Client: The target is a ribbon-helix-helix domain antitoxin from an Actinomycetaceae toxin-antitoxin system.

Target sequence: MLTYNELTRGGTMDRDSLYDAARQALSREGHEDGGPGFRLDCVDAVTRWVVAVAVEKAAATTLLDADIQGASTVEDLVDLADVQTQAADRRAGA

Starting nanobody, numbered sequentially along the chain: QVQLVETGGGLVQPGGSLRLSCTASGFTGEIYLRTWYRQAPGKQRELVAVIRVASDNPNYTDSVRGRFTISRDNTKNMVYLQMNSLKPEDTAVYYCNVLTSVSWGQGTQVTVSS

Here is the predicted structure of the unmutated complex.
Amino acid sequence: MLTYNELTRGGTMDRDSLYDAARQALSREGHEDGGPGFRLDCVDAVTRWVVAVAVEKAAATTLLDADIQGASTVEDLVDLADVQTQAADRRAGA
Amino acid sequence: QVQLVETGGGLVQPGGSLRLSCTASGFTGEIYLRTWYRQAPGKQRELVAVIRVASDNPNYTDSVRGRFTISRDNTKNMVYLQMNSLKPEDTAVYYCNVLTSVSWGQGTQVTVSS
């Protein structure tokens, strides 16, 4: 079916899991359209932190408060978490 | 078992102040985010304030920013919501919670009326 599954095998399923965590957190807070382009700047600040903590838990990492405050979209948060987990994987893989 | 207990609500005039307290008992695990929600009659529950435990960093919805202050003490099981310059639209039942809990306490009623 999807040859794209082969291409994503090298990364992980972590990005999908991170997006799912963000979507579920947004849904619990009344935002049903929580895709990657969802603008965190356009909701109240409390929603941003709920989403950020949900992504941190799913990624098993801790983001800097300044980076969380600077994220404009859900994709920005996921990118931050992904970079941190990739760096950790490289060190563990050595 | 986790129990969430909210106290400190009451009847107050517009412009007045109240301090809500939240005790979490029966839980010794890690708590990542402490929250306050409120639910006004006929409305959905809305998130009001959060405090990130790892950094002790508070955040607020726009409608309460500058008037409400969330804080917690060193025990990590006690959270407060200082509410100043109260308005009639702040009338609601206030609930505290934690990120990982699916249970709710009874809440504490705040009524702002002249």

Consultant: Every structure and outcome here is a computed prediction rather than a measurement.

Client: The first round is N59L. The binder's Asn59, in CDR2, lies against target Ala45 and Trp49 and hydrogen-bonds to the tryptophan. What happens?

Consultant: Computed binding goes down, and the variant has no reliable placement on the target. Leucine is similar in size, but its side chain cannot hydrogen-bond, which may be the cost.

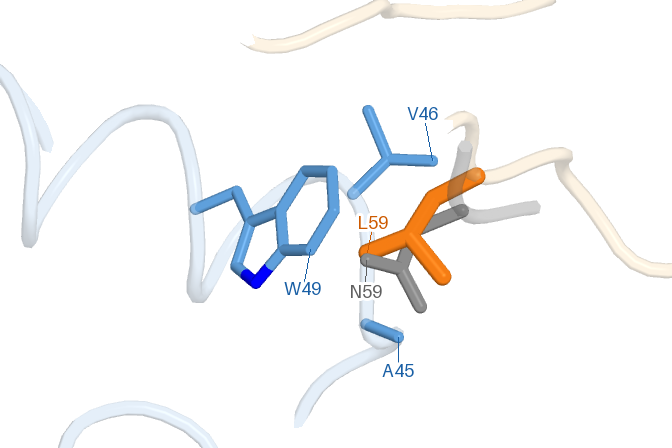
N59L beside target Ala45, Val46 and Trp49, with the old side chain gray, the new one orange and target residues blue. Each close-up shows one of several predicted models, with close polar atoms joined by dashes; the text follows the consensus of the predictions, so the two can differ.

Client: What about L33N in CDR1, where the leucine rests on target Val50 and Val53?

Consultant: It is strongly disfavored by the calculation, leaving the binding position uncertain. A polar amide is probably a poor partner for two hydrophobic valines.

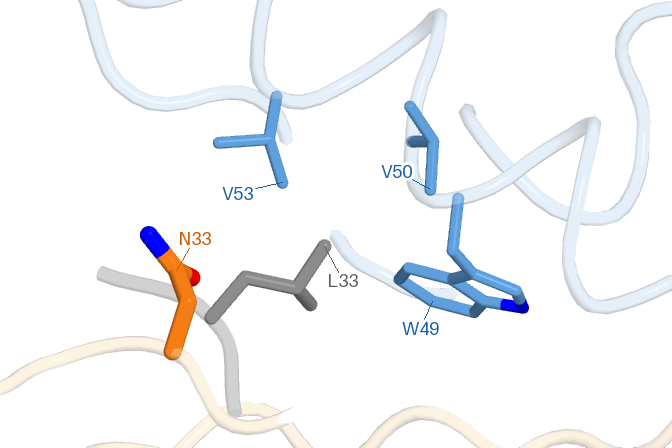
L33N laid onto the earlier pose, with target Trp49, Val50 and Val53.

Client: In CDR2, Ser55 hydrogen-bonds to target Asp65. How does S55V fare?

Consultant: The modelled interaction gets much weaker, with no dependable contacts to describe. Valine likely puts a branched hydrocarbon where the aspartate had a hydroxyl partner.

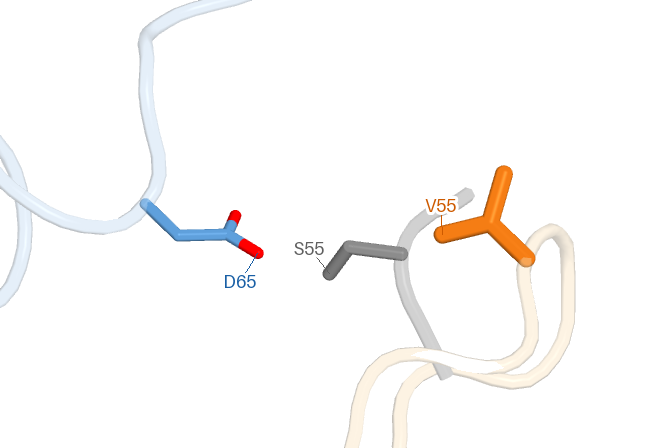
S55V beside target Asp65.

Client: And S55P, replacing that same partner of Asp65?

Consultant: This variant is a far poorer predicted binder, without a trustworthy pose. Proline has neither a hydroxyl nor a backbone NH to donate a hydrogen bond, and its ring may distort the loop.

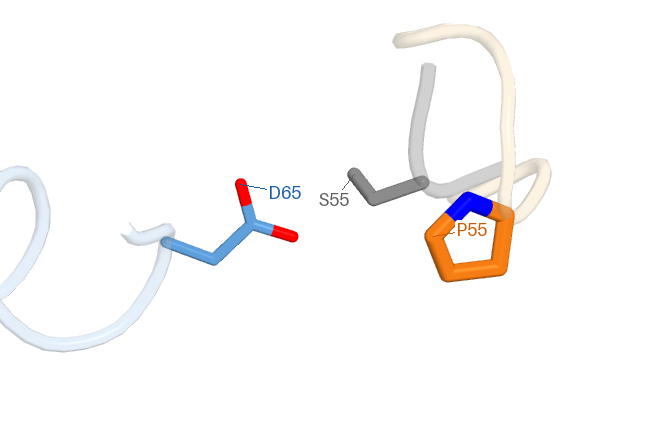
S55P beside target Asp65.

Client: Next is R52L. In CDR2, Arg52 leans on target Trp49, forms salt bridges with Glu56 and Asp65, and hydrogen-bonds to the Leu63 backbone.

Consultant: Computed binding drops sharply, and no clear arrangement emerges. Leucine could plausibly touch the tryptophan, but it offers nothing to the acids or the backbone.

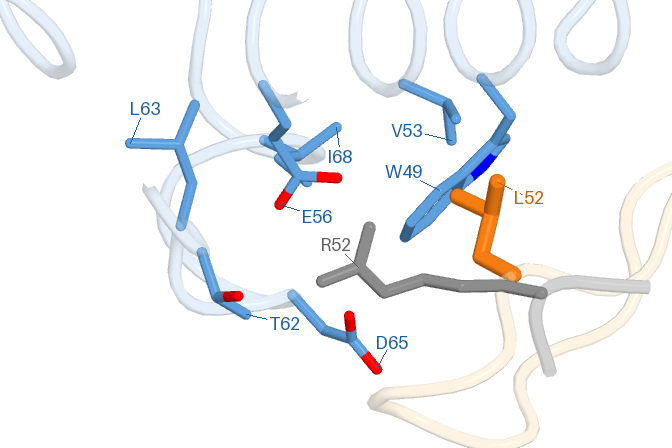
R52L laid onto the earlier pose, with target Trp49, Glu56, Leu63 and Asp65.

Client: What does R52N do at that acid-facing position?

Consultant: It is predicted to be highly deleterious, and the placement is again uncertain. Asparagine is polar, but probably too short to span those partners, and it carries no charge.

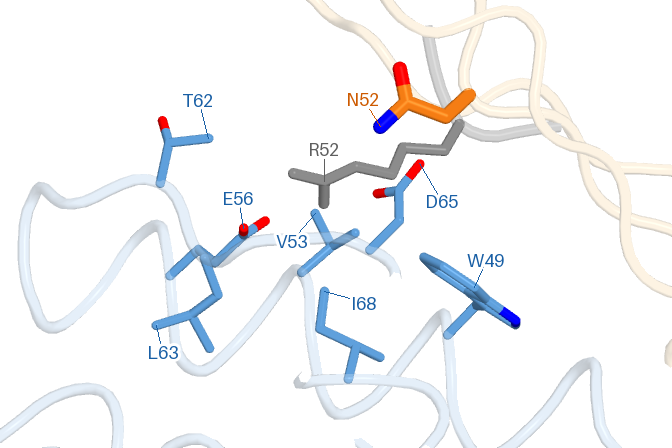
R52N overlaid on the earlier pose, with target Trp49, Glu56, Leu63 and Asp65.

Client: How about S55D, changing the serine that bonds to target Asp65?

Consultant: The modelled interaction weakens, so the starting design is still the current lead. No reliable pose is available, though repulsion between neighboring carboxylates is a reasonable guess.

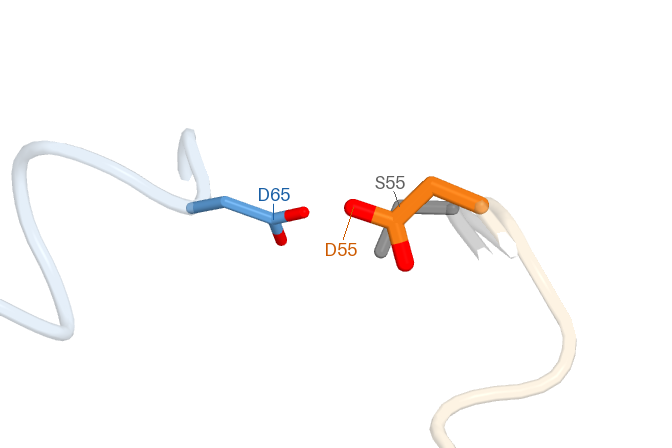
S55D laid onto the earlier pose, with target Asp65.

Client: In CDR3, Leu99 touches target Val53. What comes of L99D?

Consultant: Computed binding goes up substantially, and this becomes the current lead. Asp99 forms a salt bridge with target Lys57, while the binder's framework Leu47 gains contact with target Glu29 and Val50. Lys57 sits one helical turn beyond Val53, so this position seems to lie at the rim of the hydrophobic patch, where pairing charges can be worth more than a nonpolar contact.

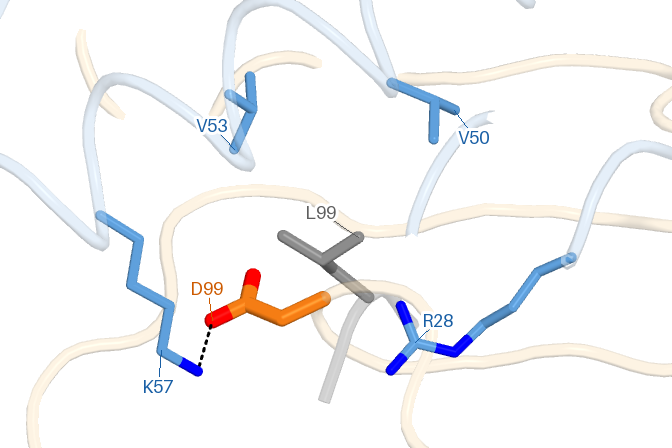
L99D with target Arg28, Val50, Val53 and Lys57.

Client: With Asp99 carried forward, the next edit is A54Q. That CDR2 alanine only grazes target Thr62.

Consultant: It is predicted to be neutral, so alanine stays. Gln54 settles against Thr62, and binder Leu33, Val50 and Asn57 reach target Trp49, while binder Thr61 loses touch with target Val46. The gains and the loss may offset each other.

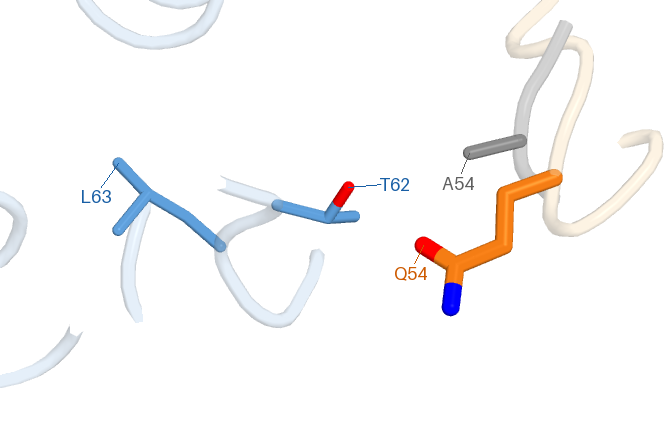
A54Q with target Thr62 and Leu63.

Client: What does R52L do in the current lead, where the arginine still engages target Trp49, Glu56, Leu63 and Asp65?

Consultant: The calculation strongly disfavors it and finds no convincing pose. The salt bridge from CDR3 apparently cannot stand in for the arginine's network.

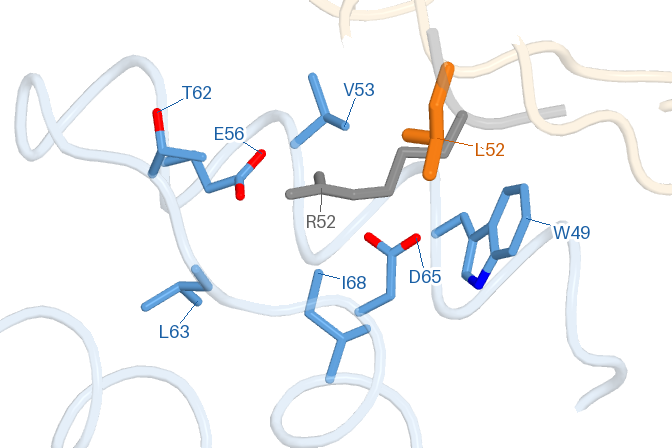
R52L with target Trp49, Glu56, Leu63 and Asp65.

Client: And R52K, amid those same target partners?

Consultant: Computed binding is essentially unchanged, and the current lead keeps arginine. Lys52 preserves both salt bridges, the backbone hydrogen bond and the Trp49 contact, and adds target Val53. Binder Val50 and Asn57 also meet Trp49. This suggests that the position needs a positive charge on a long side chain.

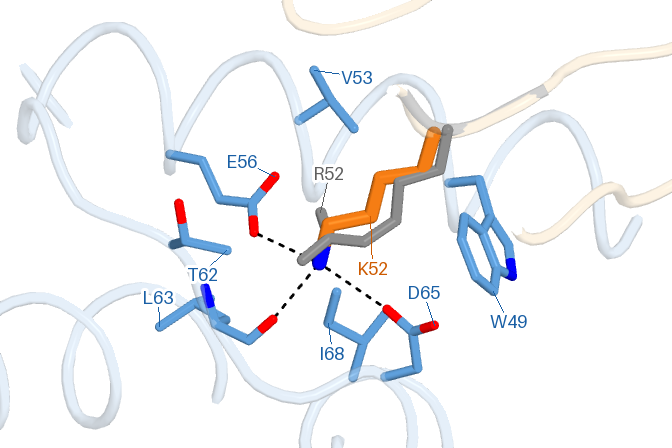
R52K with target Trp49, Val53, Glu56, Leu63 and Asp65.

Client: This round is S55Y, at the serine hydrogen-bonded to target Asp65.

Consultant: The result is a poorer predicted binder. Tyr55 lies against target Thr62, and binder Val50 and Asn57 pick up target Trp49, but the serine's bond to Asp65 is gone. Tyrosine's hydroxyl probably sits too far out to replace it.

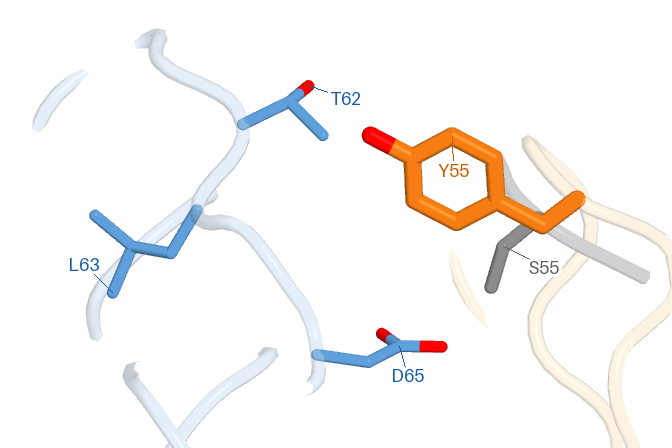
S55Y with target Thr62, Leu63 and Asp65.

Client: What of R52I, replacing the arginine between target Glu56 and Asp65?

Consultant: The modelled interaction becomes far weaker, with no well-defined complex. Isoleucine presumably leaves both acids without their countercharge.

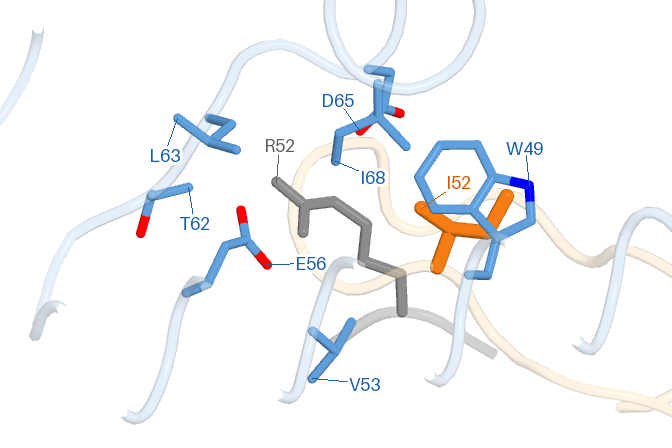
R52I laid onto the earlier pose, with target Trp49, Glu56 and Asp65.

Client: And R52V, facing the same pair of acids?

Consultant: Computed binding falls steeply, and the binder cannot be placed with confidence. Valine lacks both charge and reach, the likely requirements here.

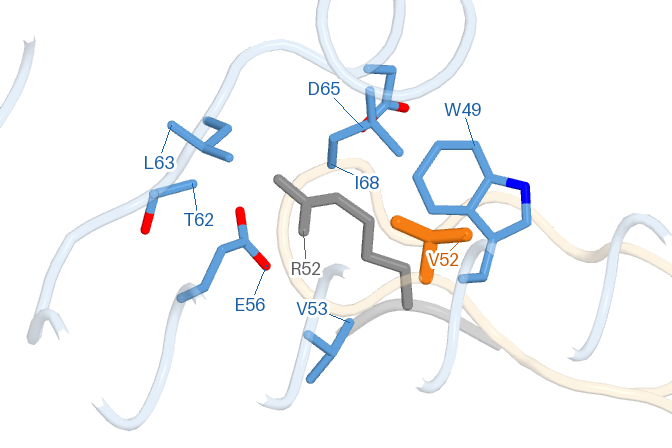
R52V overlaid on the earlier pose, with target Trp49, Glu56 and Asp65.

Client: How does A54R turn out, at the alanine that brushes target Thr62?

Consultant: It is favored by the calculation and joins Asp99 in the current lead. Arg54 and binder Tyr32 both contact Thr62, and binder Leu33 and Val50 gain target Trp49, although binder Asn57 loses its hydrogen bond to target Asp65. Glutamine made similar contacts with no predicted benefit, so packing alone doesn't explain this. Positive charge near an acidic surface may help, though Arg54 shows no salt bridge.

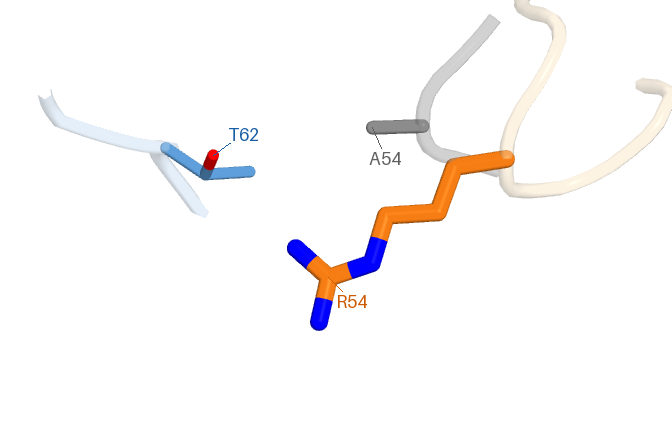
A54R beside target Thr62.

Client: Next comes Y32R in CDR1. The tyrosine now contacts target Val53, Glu56, Lys57 and Thr62.

Consultant: The modelled interaction gets stronger, and the edit is kept. Arg32 gives up Thr62 but retains the other contacts, adding a salt bridge to Glu56 and a hydrogen bond to the backbone of target Thr61. Binder Asn57 regains its bond to target Asp65. Arginine's hydrocarbon stem seems to take over the ring's packing while its tip finds polar partners.

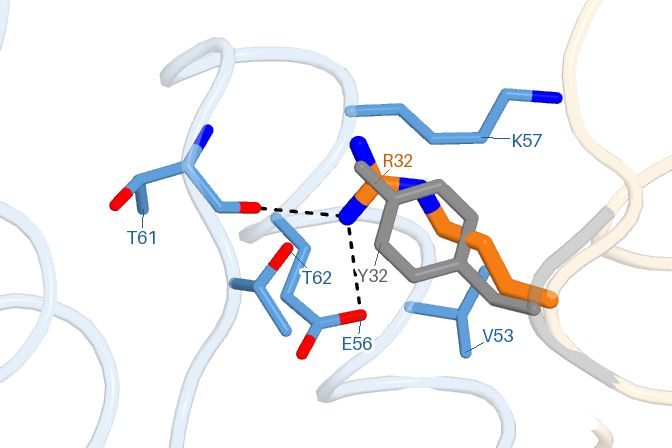
Y32R with target Val53, Glu56, Lys57, Thr61 and Thr62.

Client: What about L33R next door, where the leucine sits against target Trp49, Val50 and Val53?

Consultant: That is predicted to be severely deleterious, and no credible pose remains. It probably forces a charge into the hydrophobic patch, which also appears unsuited to asparagine.

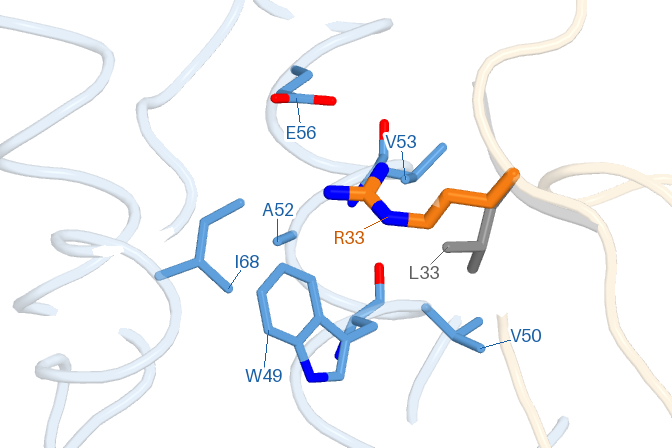
L33R laid onto the earlier pose, with target Trp49, Val50, Val53 and Glu56.

Client: Which design is best overall?

Consultant: The one carrying L99D, A54R and Y32R. It is a far better predicted binder than the starting nanobody, and its interface is modelled with confidence.

Final sequence: QVQLVETGGGLVQPGGSLRLSCTASGFTGEIRLRTWYRQAPGKQRELVAVIRVRSDNPNYTDSVRGRFTISRDNTKNMVYLQMNSLKPEDTAVYYCNVDTSVSWGQGTQVTVSS

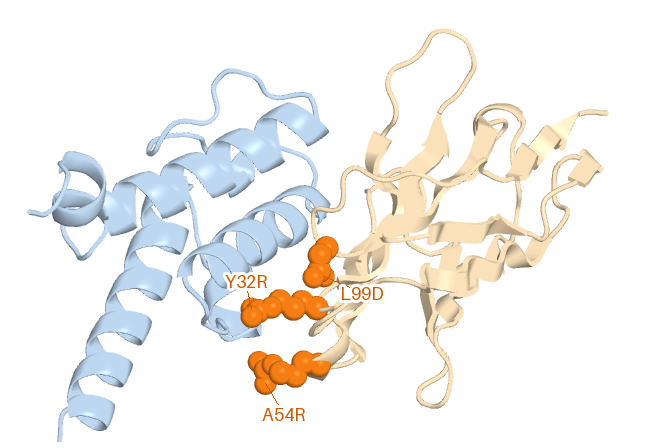
The final complex, with the target pale blue, the binder pale orange and side chains that differ from the start as orange spheres.

Client: So what does this target want from a binder?

Consultant: The predictions favor a hydrophobic center bordered by complementary charges. Binder Leu33 covers the target's helical patch of Trp49, Val50 and Val53. Binder Leu47 and Val50 meet target Val46, and binder Tyr37 hydrogen-bonds to target Glu29, though no edit tests those positions.

Around that center, they favor a long, positive side chain, arginine or lysine, at binder position 52 to join target Glu56 and Asp65. They also favor arginine at binder position 32 toward Glu56, arginine at 54 beside target Thr62, and aspartate at 99 opposite target Lys57. Small hydrogen-bonding residues suit binder positions 55 and 59: serine for target Asp65 and asparagine beside target Trp49.

On the binder, the predictions argue against polar or charged residues at 33, shorter uncharged ones at 52, leucine at 59, and branched, rigid, acidic or bulky replacements at 55.